User: Which surface of jasmonate O-methyltransferase from Malpighiales does this 93-residue minibinder cover?

Target, possibly one domain of the enzyme: MIPGGCMVLTIYGRDENNDSSVKHSPTIWEFFGMMLNDMVLEGLIEESKLDSFNIPFYGALAEEVRDLIQAEGSFTIKRLESFHVSWDASIDDRYRDTMDKYTKGKFVAKRMRAIMESILARHFGDEIVDVLFQRFSIKIGEYMETVNGEYNNHVVSMAKA

Starting binder: SNLDLRVEIFKDGDDYTVDVEVEDDDETLVKAKAKIEFDKDGYSSIKIKGKDGKSRLNIQLFPISDKYFTVFPQYVDKNGNRTFFMMAVKVKR

Reply: It covers a loop running from the target's Phe53 to Tyr58 and the neighbouring helices, which carry acidic residues such as Glu47, Asp51 and Glu64. The binder lays its β-strands across this surface, with arginines facing Glu47 and Asp51 and nonpolar side chains along the loop. All structures and binding outcomes here come from computation, not measurement.

User: What do the substitutions Y68R and Q74H do to the binder?

Reply: Predicted affinity falls relative to the parent, meaning the best design so far. The binder's Tyr68 rests against target Glu64 and hydrogen-bonds to Asp67, while its Gln74 bonds to the backbone of target Leu50. The candidate has no reliable pose, and disturbing either site could account for the loss.

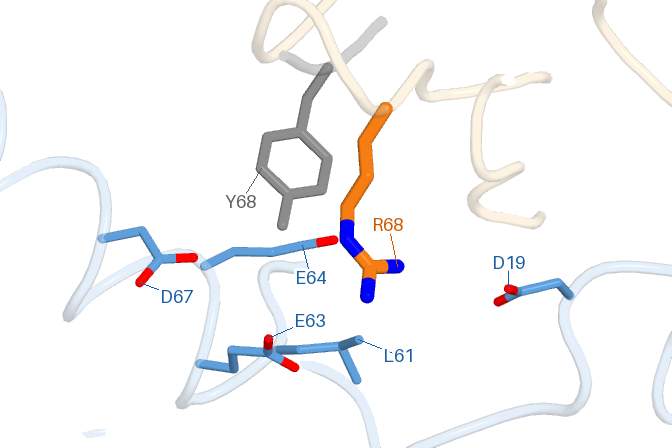
Y68R is shown near target Glu63, Glu64 and Asp67, with the old side chain gray, the new one orange and target residues blue. Throughout, dashed lines are the polar contacts of just the one model drawn; only those that persist from model to model count as bonds in the text.

User: What about Y68R with N58R and F84M?

Reply: This candidate is far less likely to bind, by the model. In the parent, Asn58 hydrogen-bonds to target Asp51, and the Phe84 ring covers target Glu30, Gly33 and Met34. A flexible methionine may cover that helix less well, but the new pose is uncertain and the effects cannot be separated.

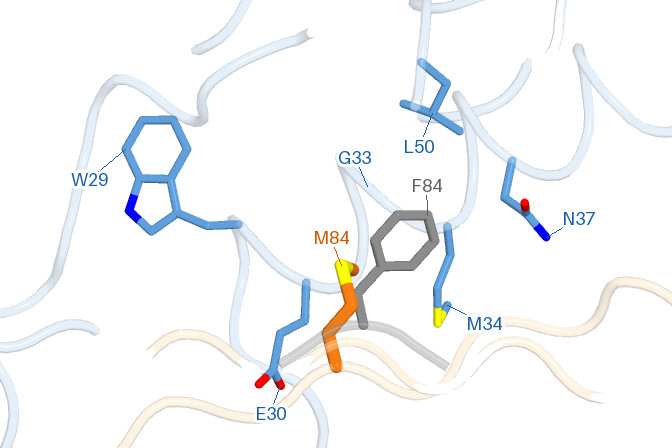
F84M is shown with target Glu30, Gly33 and Met34.

User: And N58K, S65F and T70L?

Reply: Together they are predicted to weaken binding. They replace Asn58, the partner of target Asp51; Ser65, a loop residue grazing target Leu68; and Thr70, which lies against target Tyr58. Each replacement is larger, so crowding is plausible, though there is no dependable pose to confirm it.

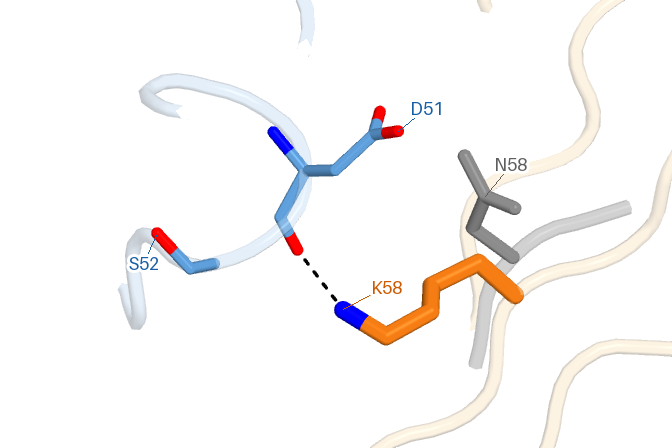
N58K appears beside target Asp51 and Ser52.

User: How do Q74M, N81Q and A88P fare?

Reply: Predicted affinity falls sharply, and the binder's placement becomes uncertain. Methionine cannot reproduce the bond from Gln74 to target Leu50's backbone. Proline removes a backbone NH and may distort the strand where Ala88 meets target Tyr58. Asn81 only brushes target Asn37 and Leu41, but no substitution can be singled out.

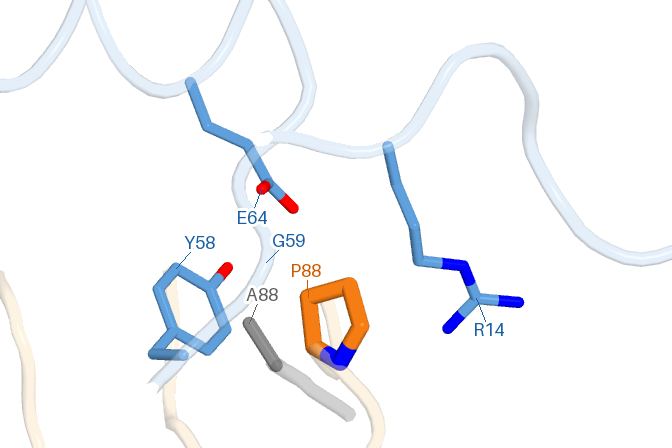
A88P is drawn with target Arg14, Tyr58, Gly59 and Glu64.

User: What does L5V do alone?

Reply: Predicted affinity is about the same. Neither leucine nor valine keeps a steady target contact from this spot on the binder's first strand, which probably explains the tolerance. The starting design remains the parent.

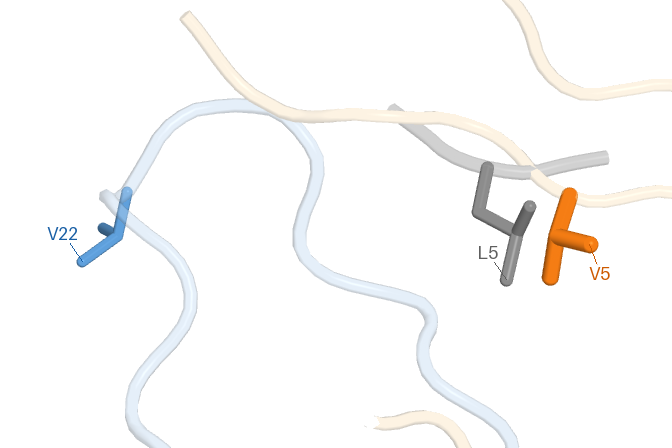
L5V is shown with target Val22.

User: And N81W alone?

Reply: It is predicted to weaken binding greatly. The binder's Asn81 hardly reaches target Asn37 and Leu41, so lost contacts explain little. A bulky indole might not fit at this rim, but the candidate gives no trustworthy pose to check.

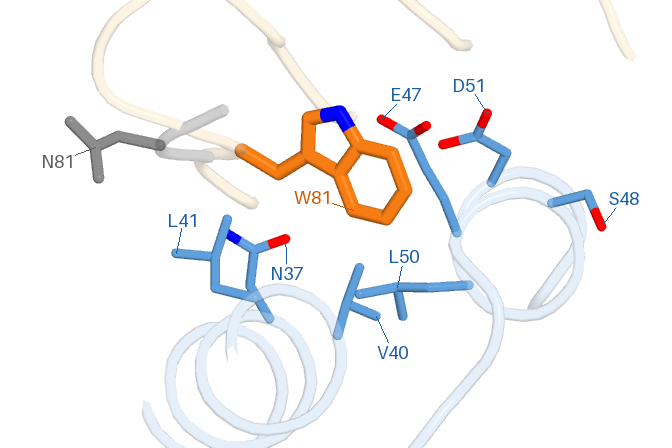
N81W is laid onto the parent's pose near target Asn37, Val40 and Leu41.

User: What happens with Q60N?

Reply: Predicted affinity rises, and this candidate becomes the parent. On the binder's fifth strand, Gln60 hydrogen-bonds to the backbone of target Asp51 and lies against Ser52 and Asn54. Asparagine, one methylene shorter, keeps these contacts and adds packing and a backbone bond at target Phe53.

Elsewhere, binder Tyr43 now meets target Pro56, and binder Lys47 forms a salt bridge with target Asp51. The shorter amide may let the sheet settle closer.

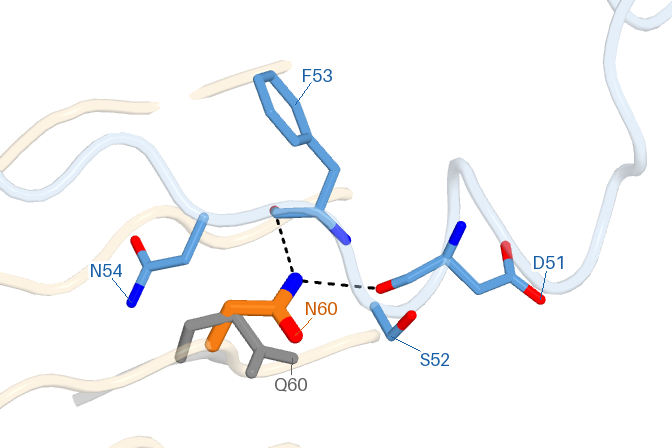
Q60N appears with target Asp51, Ser52, Phe53 and Asn54.

User: What do Y43M and L61P do to that parent?

Reply: Predicted affinity holds about level, and neither is kept. Met43 gives up the tyrosine's packing against target Asn54 and Pro56, and Pro61 loses the leucine's backbone bond to Asn54. The backbone of binder Asn60 picks up a bond to that same residue, which may compensate.

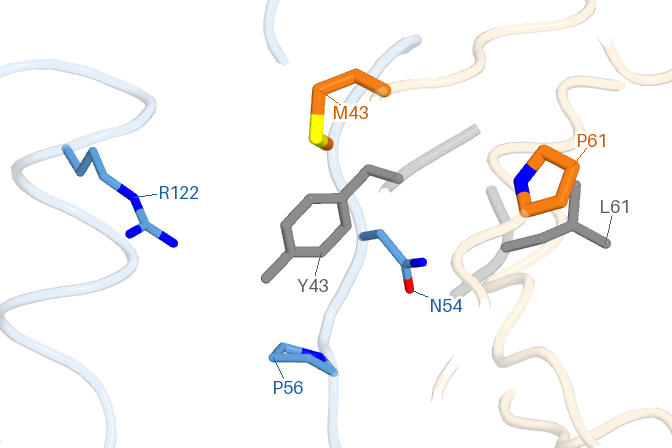
Y43M and L61P are shown with target Asn54, Pro56 and Arg122.

User: How about F69W, N81Q and A88N?

Reply: This candidate is more likely to bind, by the model, and all three carry forward. Where Ala88 simply touches target Tyr58, Asn88 also reaches target Arg14 and hydrogen-bonds to the backbone of Phe57 and Gly59. Trp69 only skims target Tyr58, and Gln81 has no lasting contact.

Binder Thr70 trades its packing against target Tyr58 for a bond to Phe57's backbone, binder Tyr68 now meets Tyr58, and binder Gly80 loses its bond to target Asn37. Better pairing with the loop's backbone is a plausible cause, though Asn88 is not tested alone.

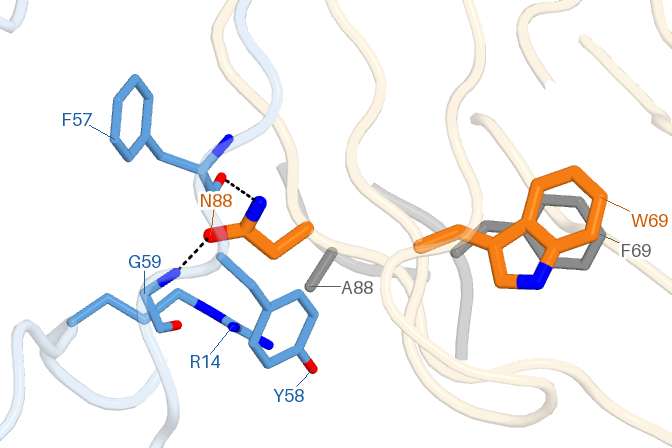
A88N and F69W are drawn with target Arg14, Phe57, Tyr58 and Gly59.

User: What is the effect of F84R?

Reply: Predicted affinity falls. From the eighth strand, the parent's Phe84 fits among target Glu30, Gly33, Met34, Asn37 and Leu50. Arginine instead bonds to the backbone of target Phe53 and touches Ile55. The pose shifts, and binder Tyr43, Ser45 and Lys47 lose packing contacts. New hydrogen bonds form elsewhere, but apparently do not make up for a ring seated against the helices.

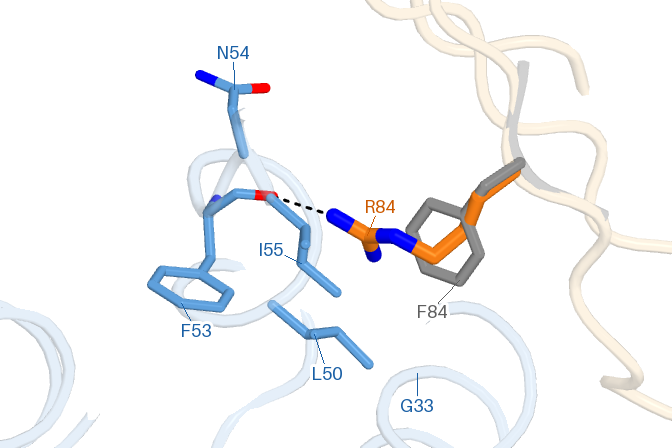
F84R is shown near target Gly33, Leu50, Phe53 and Ile55, with the old binder laid onto the new pose.

User: And N60E?

Reply: Binding is predicted to weaken greatly. Glu60 still touches target Asn54 but loses the asparagine's bonds to the backbone of Asp51 and Phe53, and the binder shifts. A carboxylate cannot donate hydrogen bonds to backbone carbonyls, and target Asp51 may repel it. Since the similarly sized glutamine bonds to that backbone, length alone seems an unlikely cause.

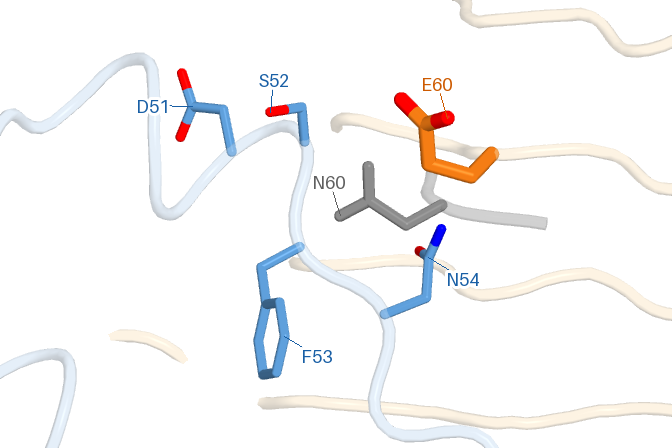
N60E appears with target Asp51, Ser52, Phe53 and Asn54.

User: What does K47R do?

Reply: It leaves predicted affinity essentially unchanged, so the parent keeps lysine. Either side chain reaches from the fourth strand to form a salt bridge with target Asp51. Arginine loses the lysine's packing there, suggesting that charge matters more than shape.

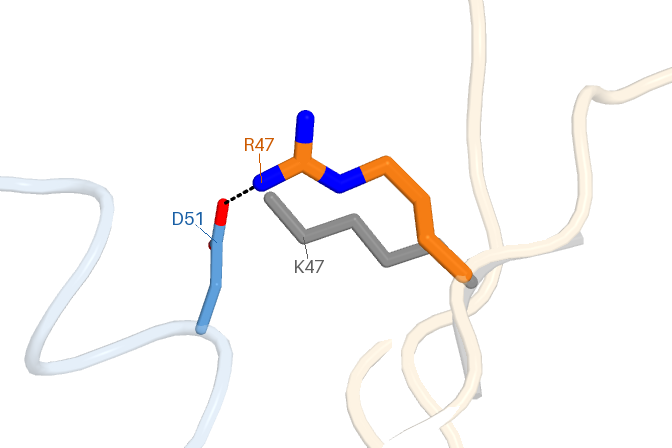
K47R is shown beside target Asp51.

User: How does L5Q fare?

Reply: The candidate is about as likely to bind, by the model, and is not kept. In this parent, Leu5 grazes target Asp19, Ser20 and Ser21, while glutamine grazes only Ser20. As with valine, the position looks peripheral.

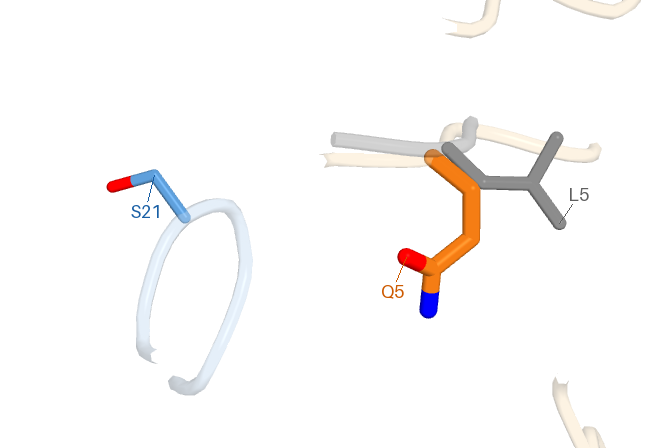
L5Q is drawn with target Ser21.

User: What about L61V and Q74E?

Reply: Predicted affinity falls steeply, with no reliable pose. The parent's Leu61 has only a glancing contact with target Asn54, whereas its Gln74 lies against target Leu50 and bonds to its backbone. Glutamate removes the donor and puts negative charge near target Asp51. That makes Q74E the likelier cause, although L61V may contribute.

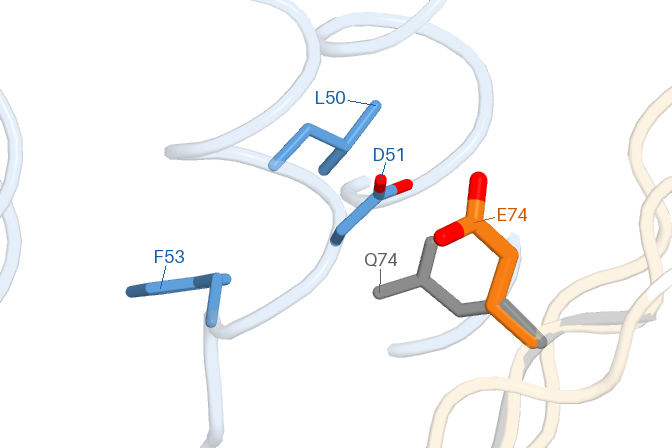
Q74E is laid onto the parent's pose beside target Leu50, Asp51 and Phe53.

User: And T70S with F85K?

Reply: The pair is predicted to strengthen binding, giving a new parent. On the sixth strand, Thr70 touches target Pro56 and Phe57 and bonds to the latter's backbone. Ser70 keeps that bond and the Pro56 contact, adds a bond to target Ile55's backbone, and bonds through its own backbone to target Asn54. Dropping the methyl group may allow a closer approach. Lys85, like the phenylalanine, scarcely contacts target Glu30, but its charge could suit the acidic surroundings, so the credit belongs to the pair.

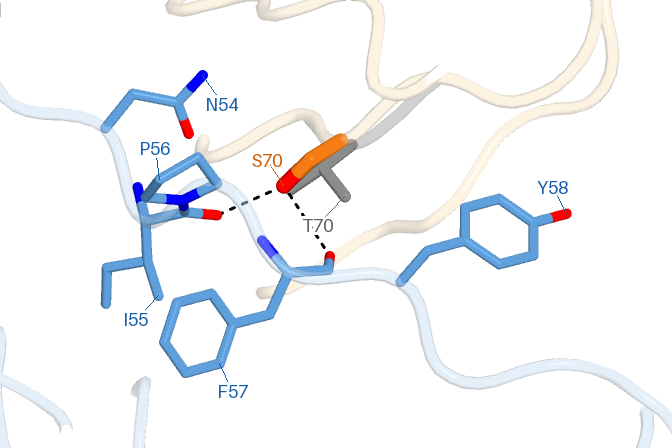
T70S is shown along the target loop from Asn54 to Tyr58.

User: What happens with R56Y?

Reply: Binding becomes less likely, by the model. The binder's Arg56 forms salt bridges with target Glu47 and Asp51. Tyrosine hydrogen-bonds to both but is neutral, probably a poorer match for this acidic patch. Binder Lys47 also loses its salt bridge to Asp51, and binder Tyr43 leaves target Pro56.

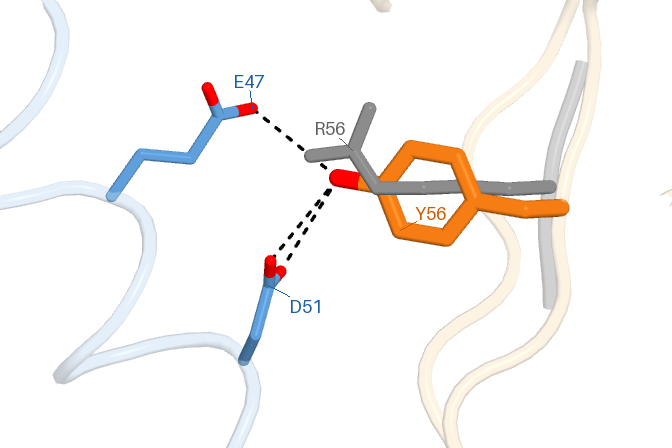
R56Y appears with target Glu47 and Asp51.

User: Which design is best overall?

Reply: The current parent, carrying Q60N, F69W, T70S, N81Q, F85K and A88N. Its predicted affinity is far above that of the start, and its interface is modelled with confidence.

Its sequence is: SNLDLRVEIFKDGDDYTVDVEVEDDDETLVKAKAKIEFDKDGYSSIKIKGKDGKSRLNINLFPISDKYWSVFPQYVDKNGQRTFKMMNVKVKR

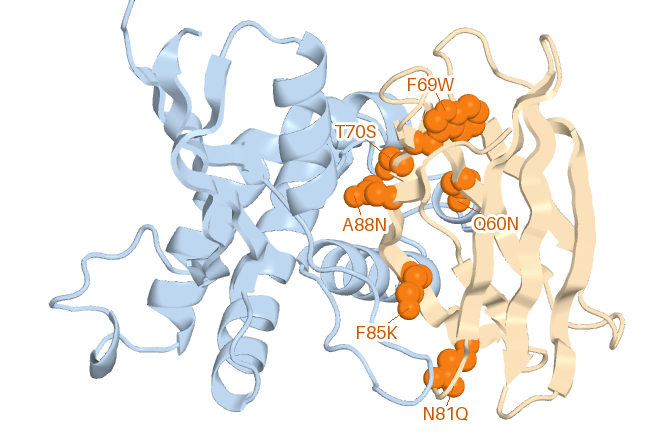
The whole final complex shows the target in pale blue and the binder in pale orange, with side chains that differ from the start as orange spheres.

User: What does this target want from a binder?

Reply: The predictions favor short polar side chains that hydrogen-bond to the target's backbone from Asp51 to Gly59: binder Asn60, Ser70 and Asn88, with the cleanest evidence at position 60. Binder Gln74 extends this pattern to target Leu50.

They also favor positive charge facing target Glu47 and Asp51, supplied by Arg56, Arg82 and either lysine or arginine at binder position 47. Nonpolar cover comes from binder Phe84 on the helices, alongside Phe72 and Met86 near target Trp29 and Ile55. The case for Arg82, Phe72 and Met86 rests on modelled contacts alone.

The predictions disfavor glutamate at binder position 60, tyrosine at 56, arginine at 84 and tryptophan at 81. Replacing Asn58, Tyr68 or Gln74, or putting proline at 88, also looks risky, though those substitutions appear only in combinations.